How does a protein grip a surface where greasy side chains lie among charged ones? Covering hydrocarbon is favorable, but covering a carboxylate strips away its water, and something must replace those hydrogen bonds. That is the problem posed by our target, a bacterial integron gene cassette protein, at a site built from helices and loops. Our binder is a nanobody, numbered sequentially along its chain, as is the target, rather than by an antibody convention.

The target: MTNFTSRELSKHERWVIAYEELVASLTDGFDMSIYEYTNDVSCRQRLEDERTEPGVQELWQRVELADSRLQEILRPTKRCIHGSYPPECFWYWGYPPNSPELESDLKAIDAL

The starting nanobody: QVQLVESGGGSVQAGGSLRLSCAASGKISNFFNVGWFRQAPGKEREGVAALSVFFDSTYYADSVKGRFTVSLDNAKNTVYLQMNSLKPEDTALYYCAAAHRYNGRRLSPSSYDYWGQGTQVTVSA

Predicted starting complex, target first:
Amino acid sequence: MTNFTSRELSKHERWVIAYEELVASLTDGFDMSIYEYTNDVSCRQRLEDERTEPGVQELWQRVELADSRLQEILRPTKRCIHGSYPPECFWYWGYPPNSPELESDLKAIDAL
Amino acid sequence: QVQLVESGGGSVQAGGSLRLSCAASGKISNFFNVGWFRQAPGKEREGVAALSVFFDSTYYADSVKGRFTVSLDNAKNTVYLQMNSLKPEDTALYYCAAAHRYNGRRLSPSSYDYWGQGTQVTVSA
């Protein structure tokens, strides 16, 4: 029995699961462009935007654990790689190892 | 055990359209990724389009961008591939595939756990 059985999941549960699985996968690298990468990490930004919602607060320990794991994975960038977010939004201020296309894109925008 | 069954293949003239369907015996919303792949005679299987169920996003091979659209109908438990402006080089056996886990390599066959038997698409000049 797993956390994503066939029962109906709330949108917040789906976002947390997506974030947890993203972080687990990034230890193996990322082989798409900056567009796909920033789209995928934005699940964490959606959780931040709704942080005061009870549905998010119920799950926040899981978010914090995933945050800790992601911060161990990410290498820093010189600038925000999506929009204009402060460094506290660390998911927009780093990139995973083994990500050659993403690294090339980041160099092209002077983020490395 | 999940079974995937493709349908909607056929023959069409260049410039035409087809819509492929992928029906699943298990709940499609339980997968992270669903993808469409194709294999022409004598070539390796290649990724065409992928849908991330949990990120609600799509990704396409460069050769089909702007022409193909992948979508999901949860009520019908079916994934679609709308193929417009078809070219002879789109001729291939098309496969539906699904994965239980997220993988950032969405058009890699190795990222998928379950596969259909395929449906033939033939585009004549």

Every structure and outcome here is a computed prediction, with no laboratory measurement behind it.

At the start, the binder's CDR1 and CDR2 loops lay F32, F54 and F55 against the target helices around A18. From CDR3, Y102 reaches target D40, while R101, R105 and R106 pair with target E21, D31 and D40, respectively. Each mutant is made from the working design, the best so far, and compared with it.

## F32V in CDR1

Briefly, what does F32V do to binding? It is predicted to impair it. The binder's F32 rests against target I17, A18 and E21, and with valine the complex cannot be placed confidently. Presumably the short side chain cannot cover the same stretch of helix. We keep F32.

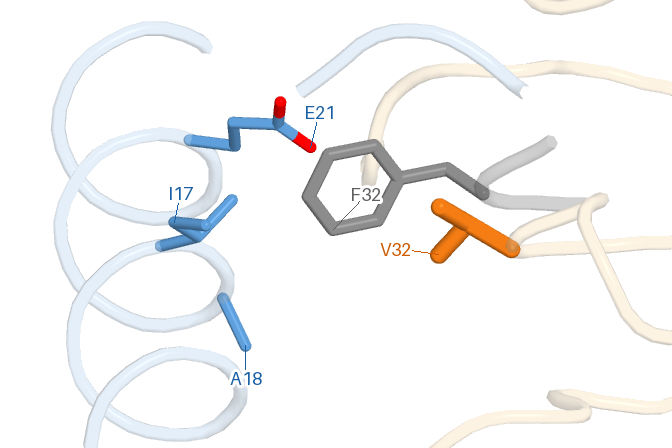
F32V beside target I17, A18 and E21, with the old side chain gray, the new one orange and target residues blue. These views use one predicted model apiece and draw its polar contacts as dashes; the text follows the consensus of the predictions, so the two can differ.

## F55M in CDR2

Is F55M a poorer binder than the working design? No, it is predicted to be far better. Methionine keeps the ring's packing against target A18, D40 and C43, and its backbone gains a hydrogen bond to target R46.

Binder D56, Y59 and Y102 also gain hydrogen bonds, to target W15, D40 and E21 respectively, although F54, Y59 and R105 give up some packing. A flexible side chain may let the loop settle more comfortably. F55M joins the working design.

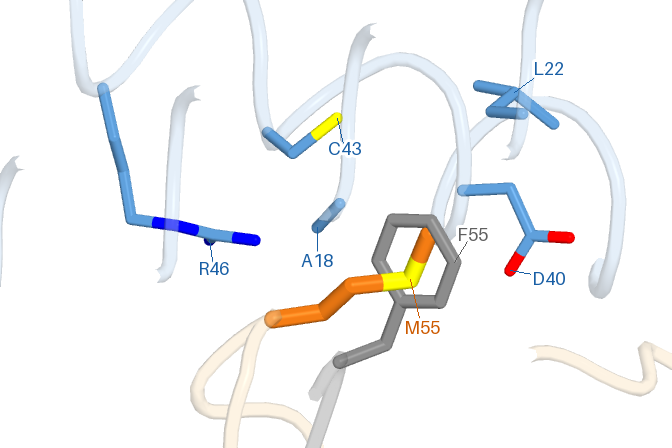
F55M with target A18, D40, C43 and R46.

## S29N and F54I in CDR1 and CDR2

Which way do S29N and F54I together shift affinity? Sharply downward, by prediction. Binder position 29 only grazes target R14 with either residue. F54 lies against target L9, R14 and I17, whereas isoleucine reaches just R14 and A18, and the hydrogen bonds to target W15 and E21 disappear. Losing the ring is the likelier cause, but the pair cannot be separated. We keep neither.

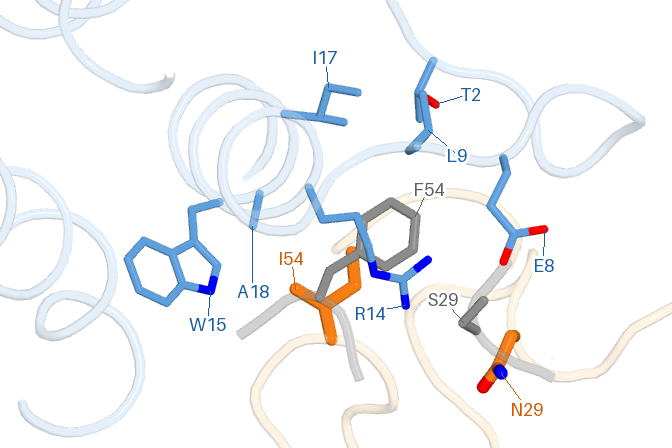
S29N and F54I with target L9, R14, I17 and A18.

## Y102F in CDR3

Would you call Y102F a gain or a loss? Seemingly a large loss in predicted binding. Phenylalanine still packs against target E21, L22 and S25, but without the hydroxyl it cannot hydrogen bond to target D40, and the backbone bond to E21 goes too. This looks like our opening problem: the ring remains while a carboxylate loses a partner. Y102 stays.

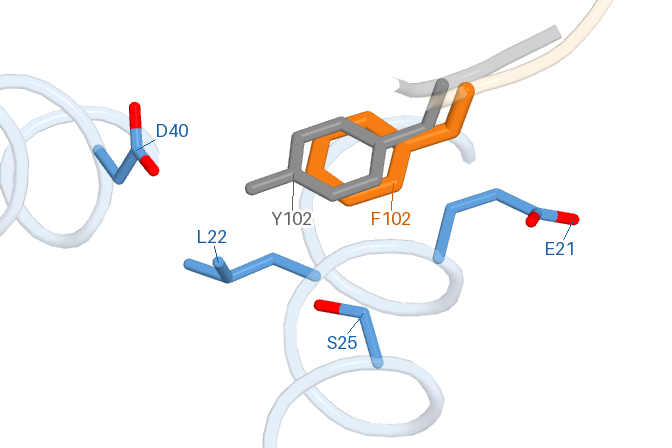
Y102F with target E21, L22, S25 and D40.

## R101I in CDR3

Is R101I enhancing, neutral or detrimental to affinity? Strongly detrimental, as modelled. Binder R101 now only brushes target M1 and E21, and isoleucine only brushes E21, so direct contacts explain little. Elsewhere, the hydrogen bonds to target W15 and E21 vanish, and binder M55 slips off target D40. Arginine may help through its charge near an acidic surface, and we retain it.

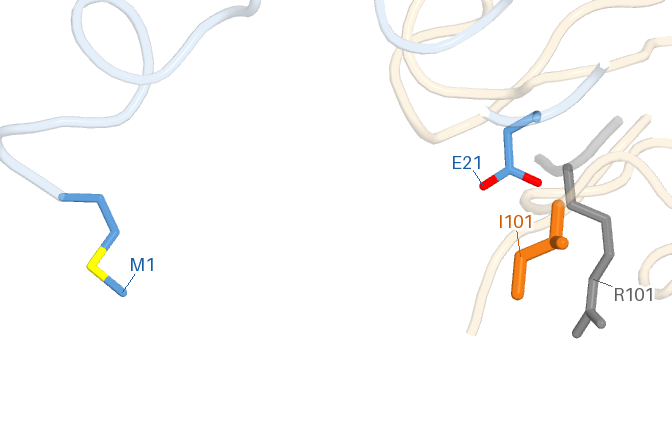
R101I with target M1 and E21.

## F32L in CDR1

If you tried F32L, what would you anticipate? The prediction is a steep decline in binding. Binder F32 packs against target A18 in the working design, and leucine leaves the docking uncertain. As with valine, being hydrophobic seems insufficient; the size or flatness of the ring probably matters. F32 remains.

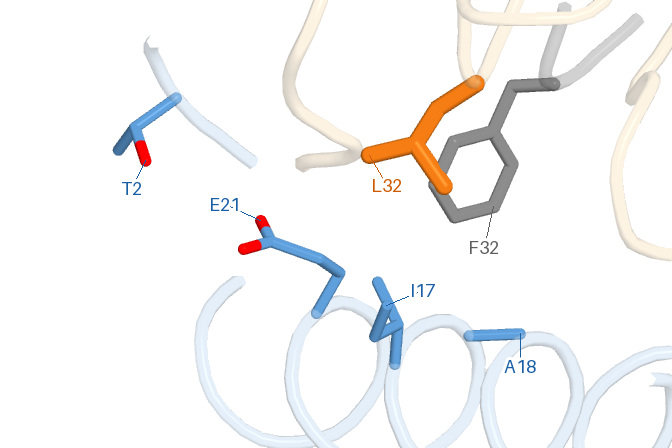
F32L with target I17, A18 and E21.

## R101L in CDR3

And R101L or two? Much weaker predicted binding. Arginine's light touch on target M1 and E21 gives way to a complex with no reliable arrangement. Since isoleucine also fares badly, the shape of the hydrocarbon is probably not the issue. We hold on to R101.

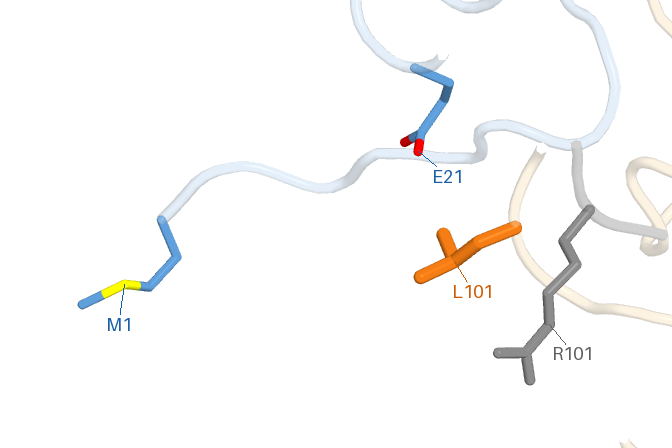
R101L with target M1 and E21.

## M55F and Y102F in CDR2 and CDR3

Does combining M55F and Y102F make a poorer binder? Yes, a far poorer one is predicted. Binder M55 and Y102 meet target D40 through packing and a hydrogen bond, respectively, and with both replaced no trustworthy binding geometry emerges. Y102F is costly alone, so this mutant says little about M55F. Both are set aside.

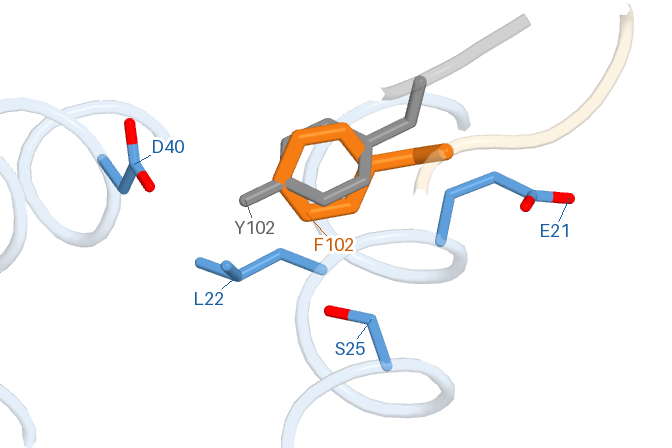
Y102F with target E21, L22, S25 and D40.

## S29L in CDR1

In which direction does S29L move affinity? Upward, we expect. The binder's serine scarcely reaches target R14, while leucine packs against both R14 and E8. Charged residues have hydrocarbon stems, and leucine plausibly uses these as a greasy surface. Although binder Y59 loses its hydrogen bond to target D40, S29L enters the working design.

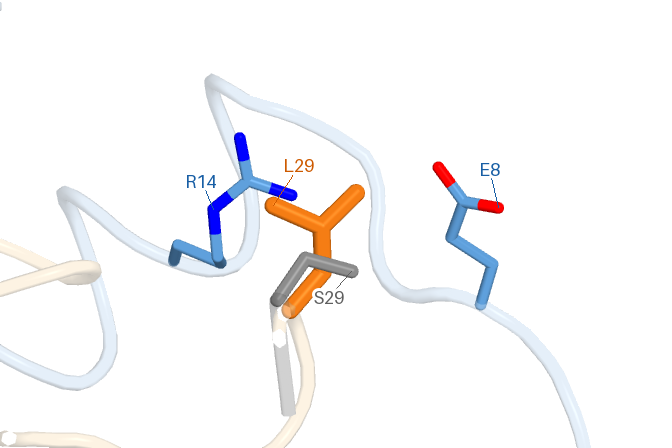
S29L with target E8 and R14.

## M55F in CDR2

Gain or loss, in your view, for M55F alone? Apparently a loss in modelled binding. Phenylalanine keeps the packing on target A18, D40 and C43, and even the backbone bond to R46, so its own contacts do not explain the result. Elsewhere, binder F32 gains target I17 and binder H100 leaves target F4. The rigid ring may fit less easily, and methionine stays.

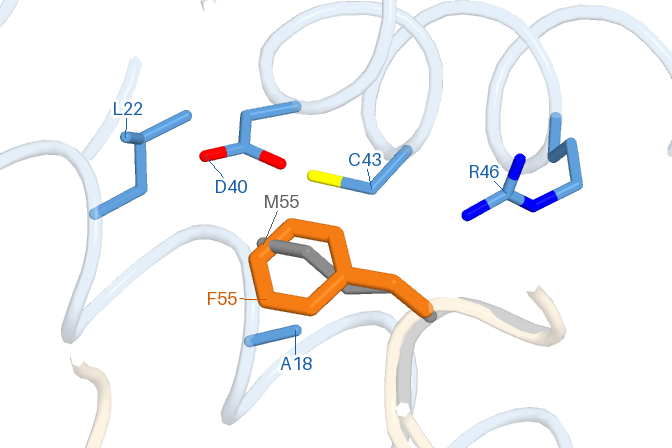
M55F with target A18, D40, C43 and R46.

## F54I and D56N in CDR2

How would you classify F54I with D56N? As very detrimental to predicted affinity. Isoleucine trades the ring's contacts with target L9, R14 and I17 for A18 alone. Binder D56 hydrogen bonds to target W15, but asparagine finds no lasting partner. CDR1 loosens too: L29 leaves target E8, and N30 loses hydrogen bonds to the backbone of target T5 and R7. Either mutation could be responsible, and neither is kept.

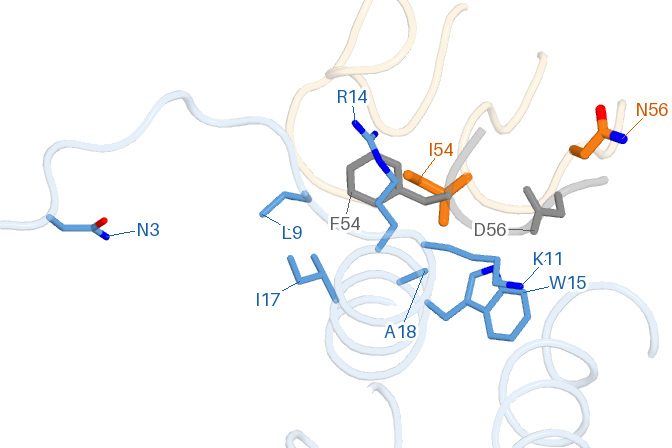
F54I and D56N with target L9, R14, W15, I17 and A18.

## R101G in CDR3

What would you expect from R101G? A decline in computed binding. Glycine, like arginine, hardly meets target E21, and binder H100 loses its packing on target F4. Because removing the side chain also hurts, added hydrophobic bulk cannot be the whole story here. Arginine's charge or support for the loop may count, though the contacts cannot tell us which. It stays.

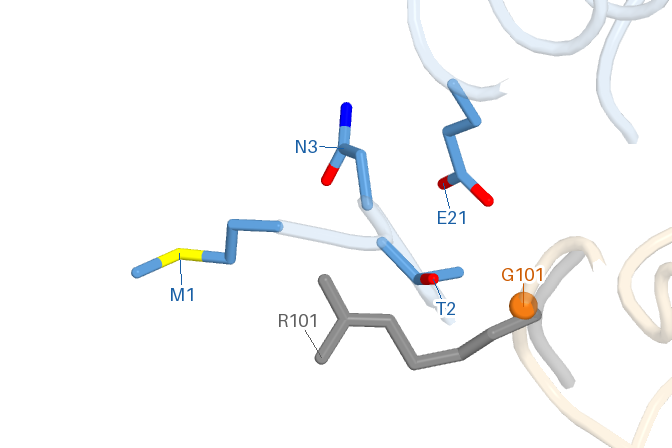
R101G with target M1 and E21.

## D56I in CDR2

Quickly, D56I and binding? It is predicted to impair it severely. Isoleucine packs on target W15 and makes a backbone hydrogen bond to R46, but gives up aspartate's bond to W15. Binder L29 again leaves target E8, and N30 lets go of the target backbone. Asparagine also lacks the W15 bond, which suggests the carboxylate helps position the binder. We keep D56.

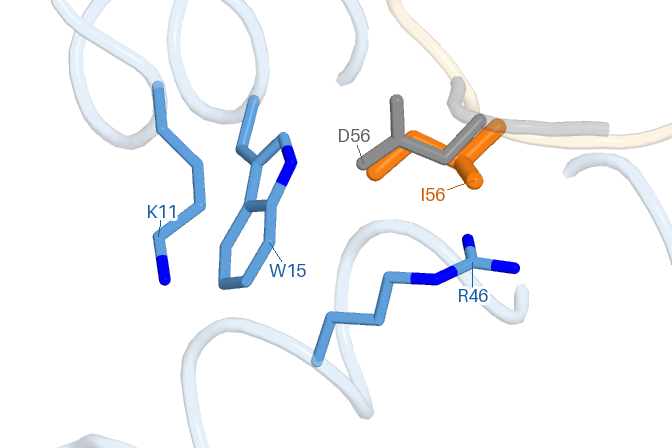
D56I with target W15 and R46.

## V53A in CDR2

Does V53A bind less well than the working design? Yes, according to the prediction. Both residues only skim target R14, so the contacts offer no explanation. Valine may brace the loop that presents binder F54, M55 and D56, and it is retained.

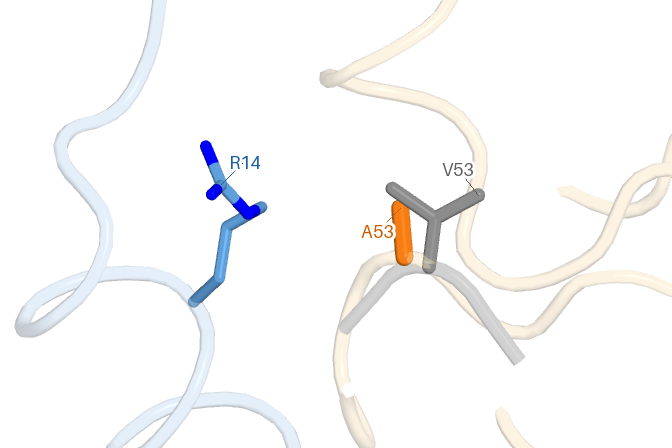
V53A with target R14.

## F54D in CDR2

Where does F54D send affinity? Its predicted value falls steeply. You might hope for a salt bridge with target R14, but binder F54 also covers target L9 and I17, and with aspartate the docking becomes doubtful. A small charged group probably cannot replace that broad nonpolar cover. F54 remains.

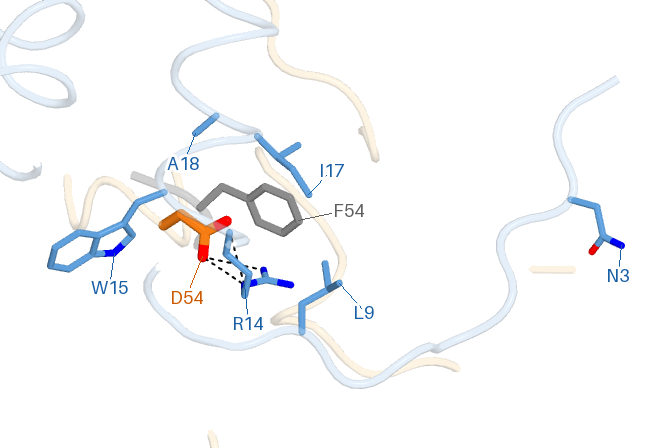
F54D with target L9, R14 and I17.

## Y102W in CDR3

Would you count Y102W as a gain or a loss? Seemingly a heavy loss for computed binding. Tryptophan packs against target E21 and L22 and hydrogen bonds to S25, but loses tyrosine's bonds to D40 and E21. Binder N30 also releases the target backbone. Phenylalanine misses D40 as well, so a well-placed hydroxyl appears to matter more than ring size. Y102 stays.

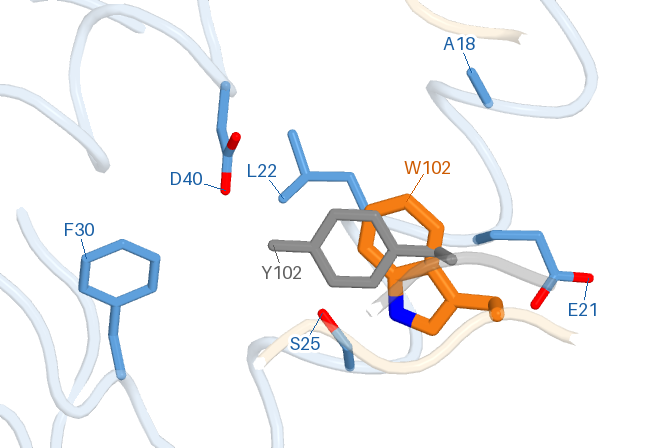
Y102W with target E21, L22, S25 and D40.

## F31L and G104K in CDR1 and CDR3

Are F31L and G104K together enhancing, neutral or detrimental? Enhancing, for modelled affinity. Binder position 31 makes no steady target contact before or after. G104 only grazes target M32 and D40, while lysine packs against target F30 and M32 and forms a salt bridge with D31. A hydrocarbon stem with a charged tip suits such a mixed patch, so lysine is the likelier contributor, though it is never tried alone. Both mutations are kept.

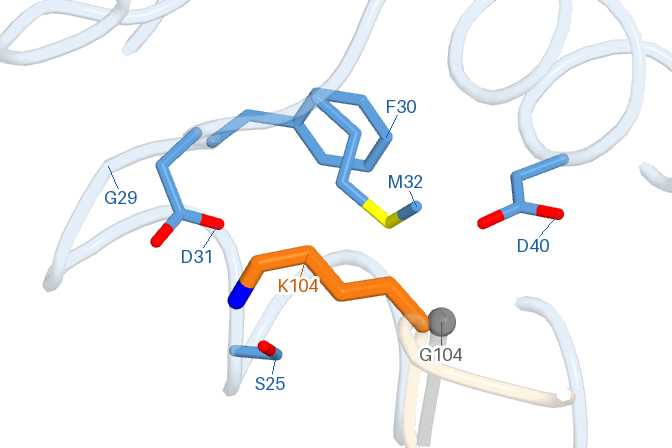
G104K with target F30, D31 and M32.

## What this target asks of a binder

The best design overall carries S29L, F31L, F55M and G104K. It is predicted to bind far better than the starting nanobody, with a confidently modelled interface.

Its sequence: QVQLVESGGGSVQAGGSLRLSCAASGKILNLFNVGWFRQAPGKEREGVAALSVFMDSTYYADSVKGRFTVSLDNAKNTVYLQMNSLKPEDTALYYCAAAHRYNKRRLSPSSYDYWGQGTQVTVSA

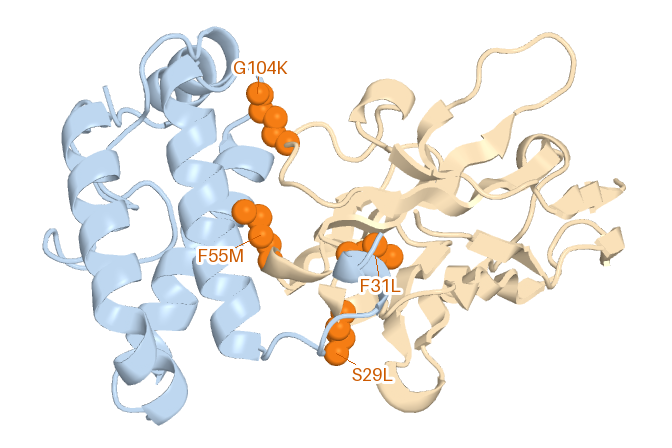
The final complex, with the target pale blue, the binder pale orange and side chains that differ from the start as orange spheres.

So what do the predictions favor? On the nonpolar surfaces, they favor phenylalanine at binder position 32, against target A18 and E21, and at 54, across target L9, R14 and I17. Position 55 prefers flexible methionine by target A18, D40 and C43, and 29 benefits from leucine along target E8 and R14.

The polar partners appear just as specific: aspartate at binder position 56 for target W15, and tyrosine at 102 for target D40. The best design also meets target D31 and D40 with positive charge from binder K104, R105 and R106, though the last two are never varied.

The predictions argue against replacing the rings at 32 and 54 with smaller side chains, trading the hydrogen bonds at 56 and 102 for packing alone, and assuming that lightly touching residues such as binder V53 and R101 are free to change. They favor covering this target's hydrocarbon while giving its polar groups a partner.